Student: The target is a bacterial UPF0033 domain-containing protein: MRLTAEPAQTICDDTGQTYVVDAHLDVRGLICPAPALESLKATMALRPGQVLEIVGDWVESKFEVPAAILRPGFSILAILEDEESDLWKIYVRRDH

The starting nanobody, numbered sequentially along its chain, is: EVQLVESGGGLVQAGGSLRLSCVASGITSGIKEMAWYRQPPGNERDWVATITVRRTYYADSVKGRFTVSRDNAKNTLYLQMNSLEPEDTATYYCWDFSRRIWGQGTLVTVSS

The two are predicted to dock like this:
């Protein structure tokens, strides 16, 4: 299964639950702390209940983005990665 | 229910070493992708180190000084911290990527 950078319109998590993706943020080419800061900023710009797809390619940011999102109490719905590339996607929901 | 419990924190002088443990209780499928994060006093939670099935990753600030490891027989994640500096003072948390849960944290204070 090959992960692509193309924006997804819906996702299905590993429990079978599906989500409509409301917004997309591309942080490829950025290094810490910019991906985490941009991710939080974009999540805060959503309406409560909305879902953001974040795509990036810097491995440390894959680990830093969740910390930034979880601190204000938002949710990490899924984290996708691909053994063949540095590409990752993180799906977050603004809960409140 | 799965819980993560950190331990091993304490007060240590600069240049010293500590080993942190994170025990994952209630896990039936083993530890696959887990990480250490830290929250310095008054600051945001920062990533420290990650262990996956195949590799380890480290933040630049700790590379060469910290080593993450795991013991699947004990469902335990470790962080060996050497050459500690006052800037390493923080509450250290473990994180499970599959279950997206945090531990409660263990405080490390490095005195000059």
């Amino acid at each position: 299964m090959r992960l692509t950078a193309e924006p997804a319109q819906t996702i299905c998590d590993d429990t079978g639950q599906t989500y409509v993706v409301d917004a997309h943020l591309d942080v490829r080419g950025l290094i810490c702390p910019a991906p985490a800061l941009e991710s939080l900023k974009a999540t805060m710009a959503l309406r409560p209940g909305q879902v953001l797809e974040i795509v990036g390619d810097w491995v440390e940011s894959k680990f830093e983005v969740p910390a930034a999102i979880l601190r204000p109490g938002f949710s990490i719905l899924a984290i996708l990665e691909d053994e063949e590339s540095d590409l990752w996607k993180i799906y977050v929901r603004r809960d409140h | 229910e799965v819980q993560l419990v950190e331990s091993g924190g304490g007060l240590v002088q600069a240049g010293g070493s500590l080993r942190l443990s994170c025990v994952a209780s209630g896990i039936t499928s083993g530890i696959k992708e887990m990480a250490w994060y830290r929250q310095p006093p008054g600051n945001e939670r920062d990533w420290v180190a990650t262990i996956t099935v195949r590799r380890t990753y480290y933040a630049d600030s700790v590379k060469g000084r910290f080593t993450v490891s795991r013991d699947n027989a004990k469902n335990t994640l470790y962080l060996q911290m050497n050459s500690l500096e006052p800037e390493d003072t923080a509450t250290y948390y473990c994180w499970d990527f599959s279950r997206r849960i945090w531990g409660q944290g263990t405080l490390v204070t490095v005195s000059s």

Tutor: Every structure and binding change here is a computational model's prediction, not a measurement.

Student: The first step edits the binder from E to D at position 33 in CDR1 and R to A at position 100 in CDR3. What happens?

Tutor: E33 lies near the target's like-charged E81, while R100 rests against target I76 and hydrogen bonds to its backbone. The pair is predicted to be deleterious, and the complex cannot be placed reliably. Alanine may offer I76 too little, but neither edit is isolated.

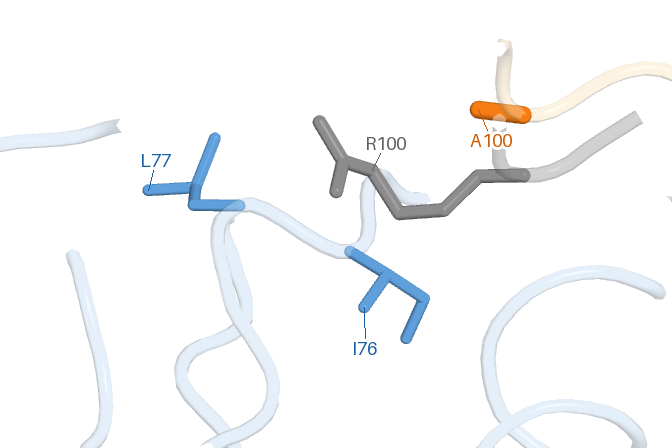
R to A at position 100 near target I76 and L77, with the old side chain gray, the new one orange and the target's residues blue. Here and below, any dashes link polar atoms that lie close in one sampled model; the description keeps to bonds found in a majority of the models.

Student: What about F to Y at position 97, in CDR3?

Tutor: F97 nestles between the target's F63, on a helix, and I79, on a strand. Tyrosine is inferior to the start by the score. The binding arrangement becomes uncertain, so there are no contacts to explain why.

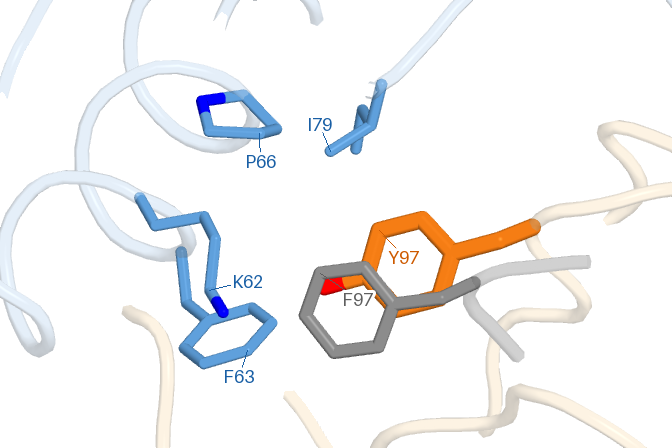
F to Y at position 97, with target K62, F63, P66 and I79.

Student: And F to Y at position 97 together with R to P at position 100?

Tutor: Those residues begin against target F63 and I79, and against I76, respectively. The combination is predicted to be beneficial and becomes the best design so far. Y97 keeps both neighbors, and P100 touches I76 without the hydrogen bond. The binder's framework adjusts too: Y37 moves its hydrogen bond from the backbone of target F63 to that of A67 and meets L70, D46 forms a salt bridge with target R71, and W47 leaves target E60 and F63. Proline may stiffen the loop in a shape that suits tyrosine, though it is not tested alone.

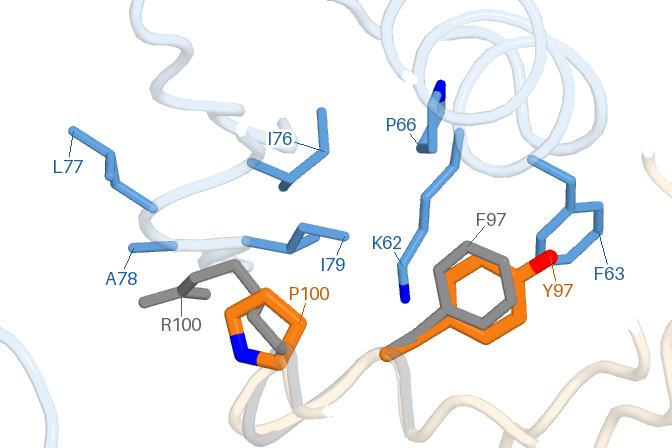
R to P at position 100 and F to Y at position 97, with the old binder overlaid on the new pose near target F63, I76 and I79.

Student: On that design, how does E to D at position 33 fare?

Tutor: Here E33 forms a salt bridge with target K62 and touches F63, still near E81. Aspartate is superior by the score and joins the best design so far. Its contacts are the same, so they don't explain the gain; perhaps a shorter acid holds the bridge with less flexibility.

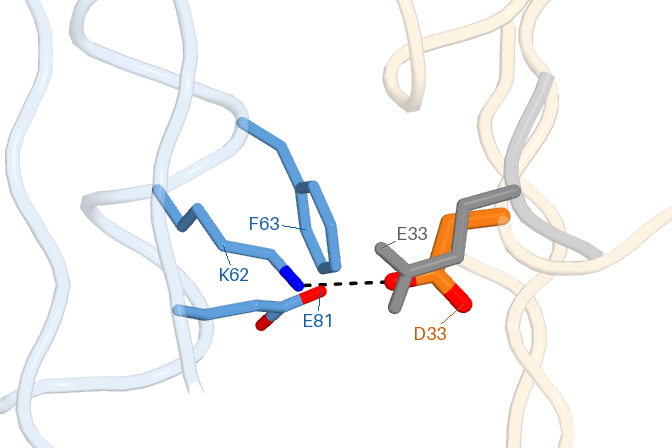
E to D at position 33, with target K62, F63 and E81.

Student: Next comes R to Y at position 55, in CDR2, with Y to P at position 97.

Tutor: R55 makes a salt bridge to target E60, and Y97 lies against target F63 and I79. This step is predicted to be strongly deleterious, leaving no dependable model of the complex. A charge and an aromatic contact go at once, so either could be responsible.

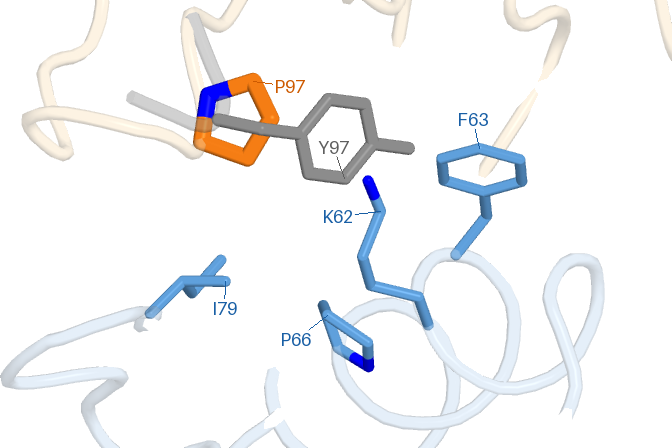
Y to P at position 97, overlaid on the earlier design's pose, with target F63, P66 and I79.

Student: What does R to Y at position 99, in CDR3, do?

Tutor: R99 leans on D14 in a target loop and pairs with its charge. By the score, the variant is far inferior to the best design so far. Tyrosine still touches D14 but cannot form the salt bridge, suggesting that charge matters more than bulk.

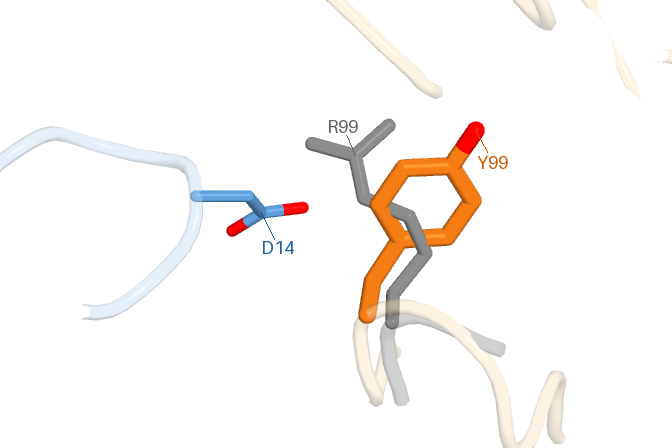
R to Y at position 99, with target D14.

Student: How about R to L at position 55?

Tutor: This is the arginine paired with target E60, and the edit is predicted to be deleterious. Leucine finds no lasting contact, probably because a short, nonpolar side chain has little to offer an acid.

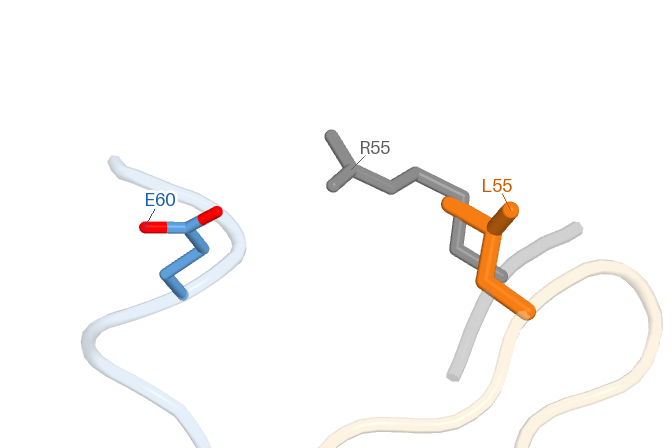
R to L at position 55, with target E60.

Student: And S to D at position 98, in CDR3?

Tutor: S98 only grazes target I79. Aspartate comes out inferior by the score. It just brushes target K62, and although the binder's Y97 gains target P66, its R99 loses D14. An acid next door may draw that arginine away from its partner.

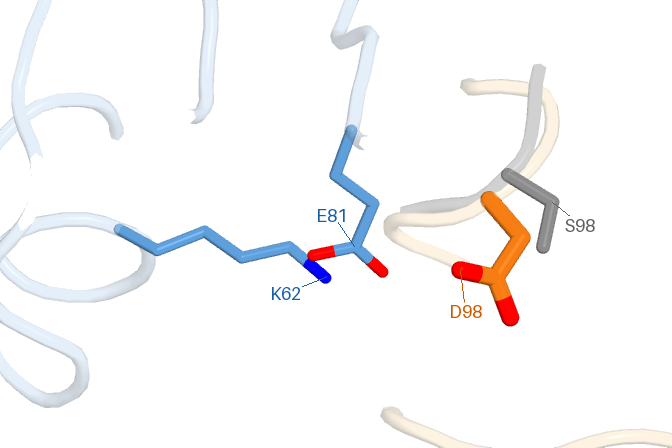
S to D at position 98, with target K62 and E81.

Student: Suppose we take Y to L at position 57, in CDR2, and Y to P at position 97.

Tutor: Y57 covers target E60 and F63, while Y97 meets F63 and I79. The prediction is strongly deleterious, with no trustworthy placement of the binder. Removing both rings plausibly leaves F63 poorly enclosed, though their shares cannot be separated.

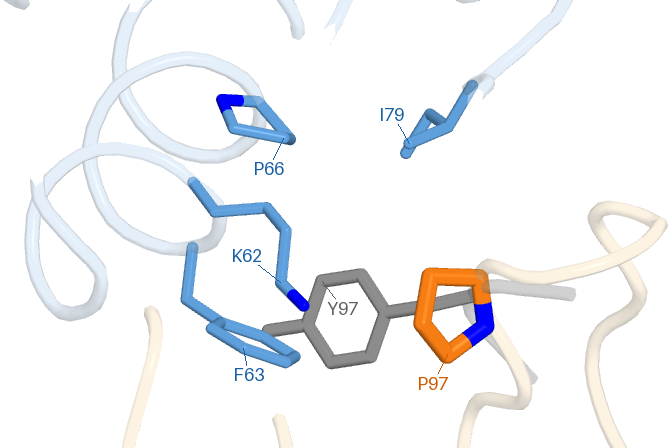
Y to P at position 97, with target K62, F63, P66 and I79.

Student: What if it is Y to W at position 57 and Y to I at position 97?

Tutor: The same tyrosines flanking target F63 are replaced. This variant is far inferior by the score, and its binding mode is unresolved. Tryptophan might crowd the site, or branched isoleucine might fit poorly where a flat ring sits; this step cannot tell us which.

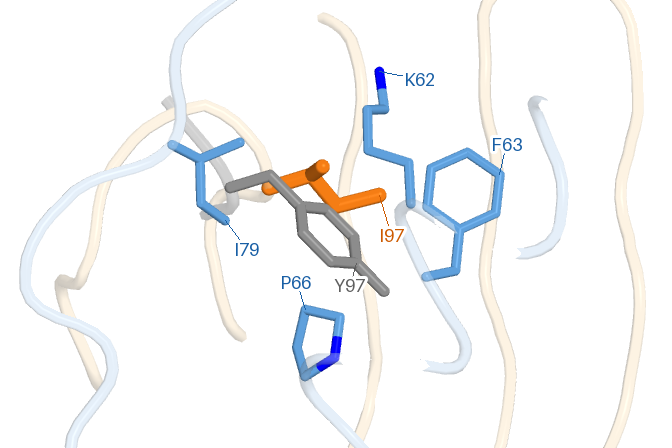
Y to I at position 97, overlaid on the earlier design's pose, with target F63, P66 and I79.

Student: How does R to N at position 55 compare?

Tutor: Again the starting contact is the salt bridge to target E60. Asparagine is predicted to be deleterious. It holds no persistent contact, and the binder's R99 also stops leaning on target D14. Polarity apparently cannot replace arginine's reach and charge.

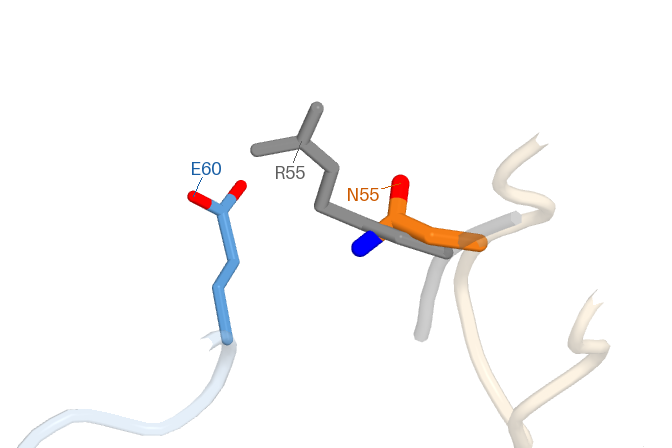
R to N at position 55, with target E60.

Student: And R to S at position 99?

Tutor: R99 has its charge pairing with target D14. The score rates serine as far inferior. It scarcely reaches D14, and since a large and a small uncharged residue both do badly, the salt bridge is the likely common loss.

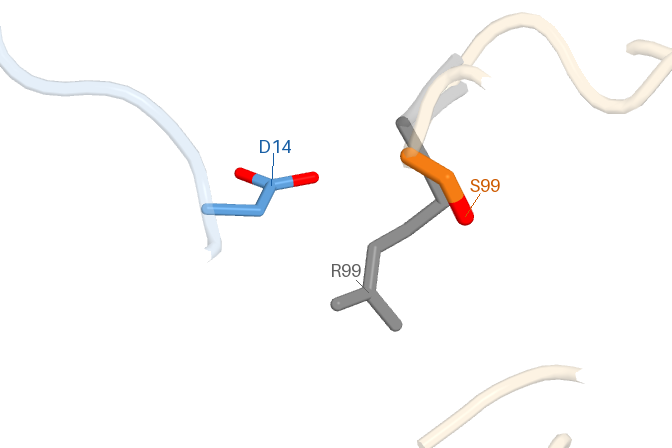
R to S at position 99, with target D14.

Student: What follows from S to M at position 98?

Tutor: The serine makes only glancing contact with target I79. The edit is predicted to be neutral, so S98 stays. Methionine skims target E81, and the binder's W95 picks up target P66 and I79 without a net gain. This position seems peripheral enough to tolerate an uncharged substitute.

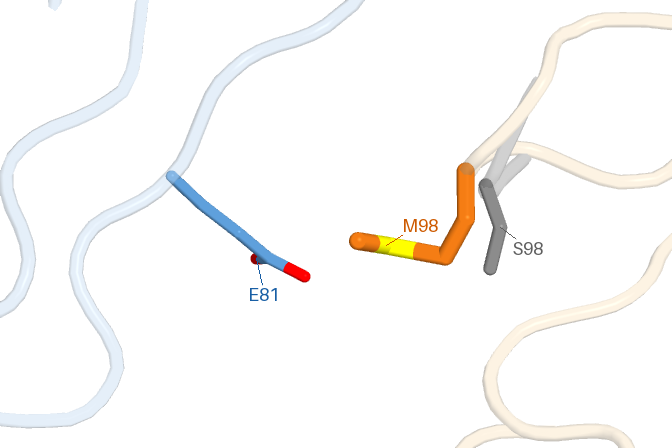
S to M at position 98, with target E81.

Student: Now Y to G at position 57?

Tutor: That ring lies over target E60 and F63. Glycine is predicted to be strongly deleterious and has no stable contact of its own. The binder's W47 loses target A67 and its R99 loses D14, while Y97 gains target P66 and P100 gains L77. The ring may help seat the whole binder.

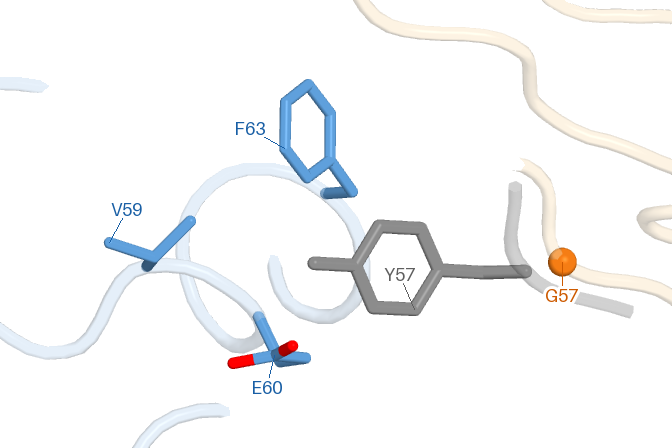
Y to G at position 57, with target V59, E60 and F63.

Student: What about Y to L at position 97?

Tutor: Y97 spans target F63 and I79. Leucine is far inferior by the score, and no convincing complex emerges. Being hydrophobic is apparently not enough; the site seems to need a broad, flat ring.

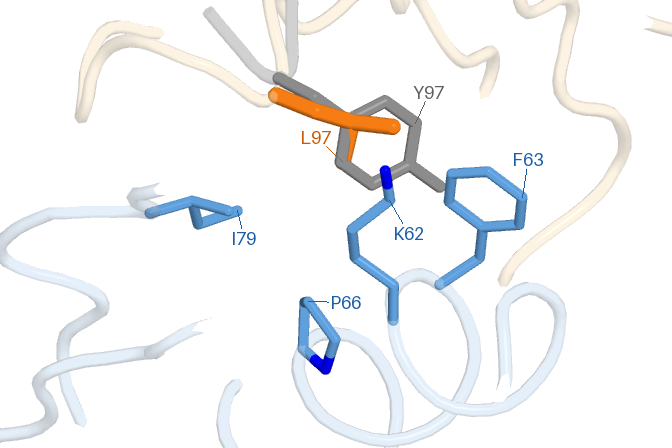
Y to L at position 97, with target K62, F63, P66 and I79.

Student: And Y to G at position 97?

Tutor: This takes away the side chain between target F63 and I79, and the predicted effect is strongly deleterious. Glycine hardly touches either, and the binder shifts. Its A35 and Y37 move against target F63, Y37 gives up target A67 and L70, and W47 also loses A67. The framework seems to slide in without making up for the missing ring.

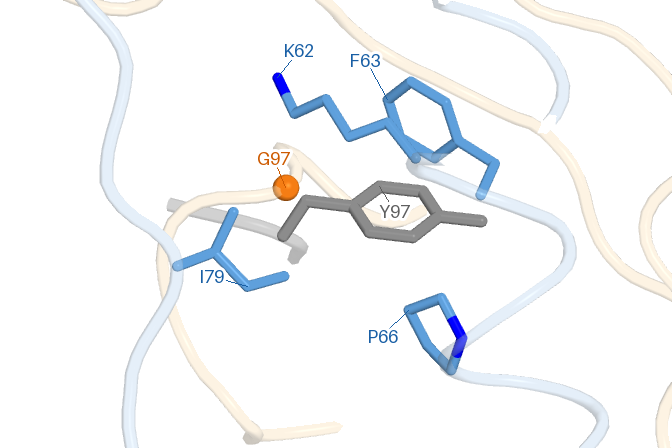
Y to G at position 97, with target K62, F63, P66 and I79.

Student: How does T to G at position 52, in CDR2, turn out?

Tutor: T52 presses on target F63. The edit is predicted to be beneficial, giving a new best design so far. Glycine has only faint contact with F63, but the binder's W95 now reaches target P66 and I79, and Y97 reaches P66. Removing a branched side chain may let the binder settle closer. Similar contacts appear with M98 without benefit, so they cannot be the whole explanation.

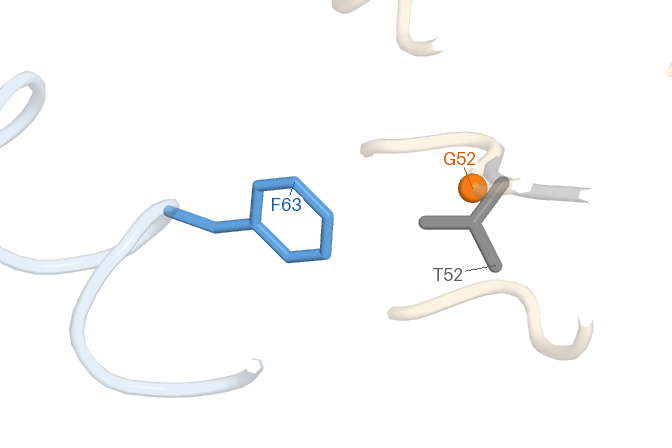
T to G at position 52, with target F63.

Student: With G52 in place, what does R to Y at position 55 do?

Tutor: R55 still pairs with target E60. By the score, tyrosine is far inferior. It lies against target V59 and F63, but that nonpolar contact apparently does not repay the lost salt bridge.

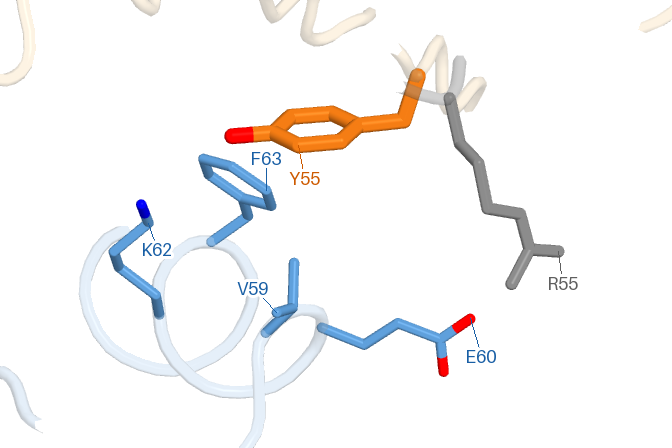
R to Y at position 55, with target V59, E60, K62 and F63.

Student: And R to G at position 55 with Y to F at position 97?

Tutor: R55 holds target E60, and Y97 touches target F63, P66 and I79. Together the edits are predicted to be strongly deleterious. G55 has no enduring contact, and F97 keeps F63 and I79 but misses P66. The binder's Y37 returns from target A67 and L70 to the backbone of F63; its W47 regains F63, D33 loses it, and R54 hydrogen bonds to the backbone of target E83. The lost charge fits the other results at position 55, but the hydroxyl's share is unknown.

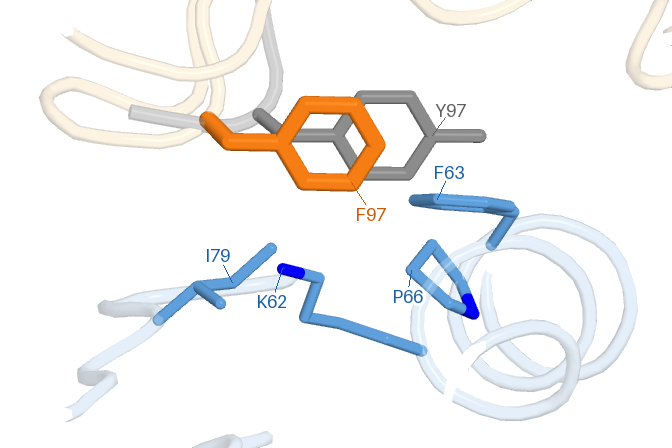
Y to F at position 97, with target K62, F63, P66 and I79.

Student: Which design is best overall?

Tutor: The one carrying D33, G52, Y97 and P100, which is far superior to the start by the score and has a confidently predicted interface: EVQLVESGGGLVQAGGSLRLSCVASGITSGIKDMAWYRQPPGNERDWVATIGVRRTYYADSVKGRFTVSRDNAKNTLYLQMNSLEPEDTATYYCWDYSRPIWGQGTLVTVSS

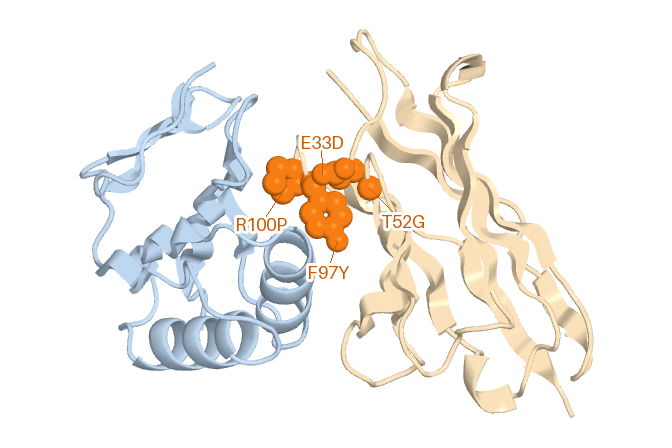
The final complex, with the target pale blue, the binder pale orange and the side chains that differ from the start as orange spheres.

Student: So what does this target want from a binder?

Tutor: The predictions favor covering the nonpolar surface formed by the target's helical F63, P66, A67 and L70 and its strand residues I76 and I79. Binder tyrosines at 57 and 97 flank F63, with Y37, W47, W95 and W102 covering the rest. Glycine suits position 52, and proline at 100 lies against target I76 and A78, where it is favored together with Y97.

Around that core, they favor complementary charges: binder D33 for target K62, R55 for E60, and the untested E44 and D46 for R71. Arginine at 99 also looks worth keeping, although its bridge to target D14 is not among the final design's main contacts. They argue against uncharged replacements at 55 or 99, an acid at 98, stripping the ring from 57, and a nonaromatic residue at 97.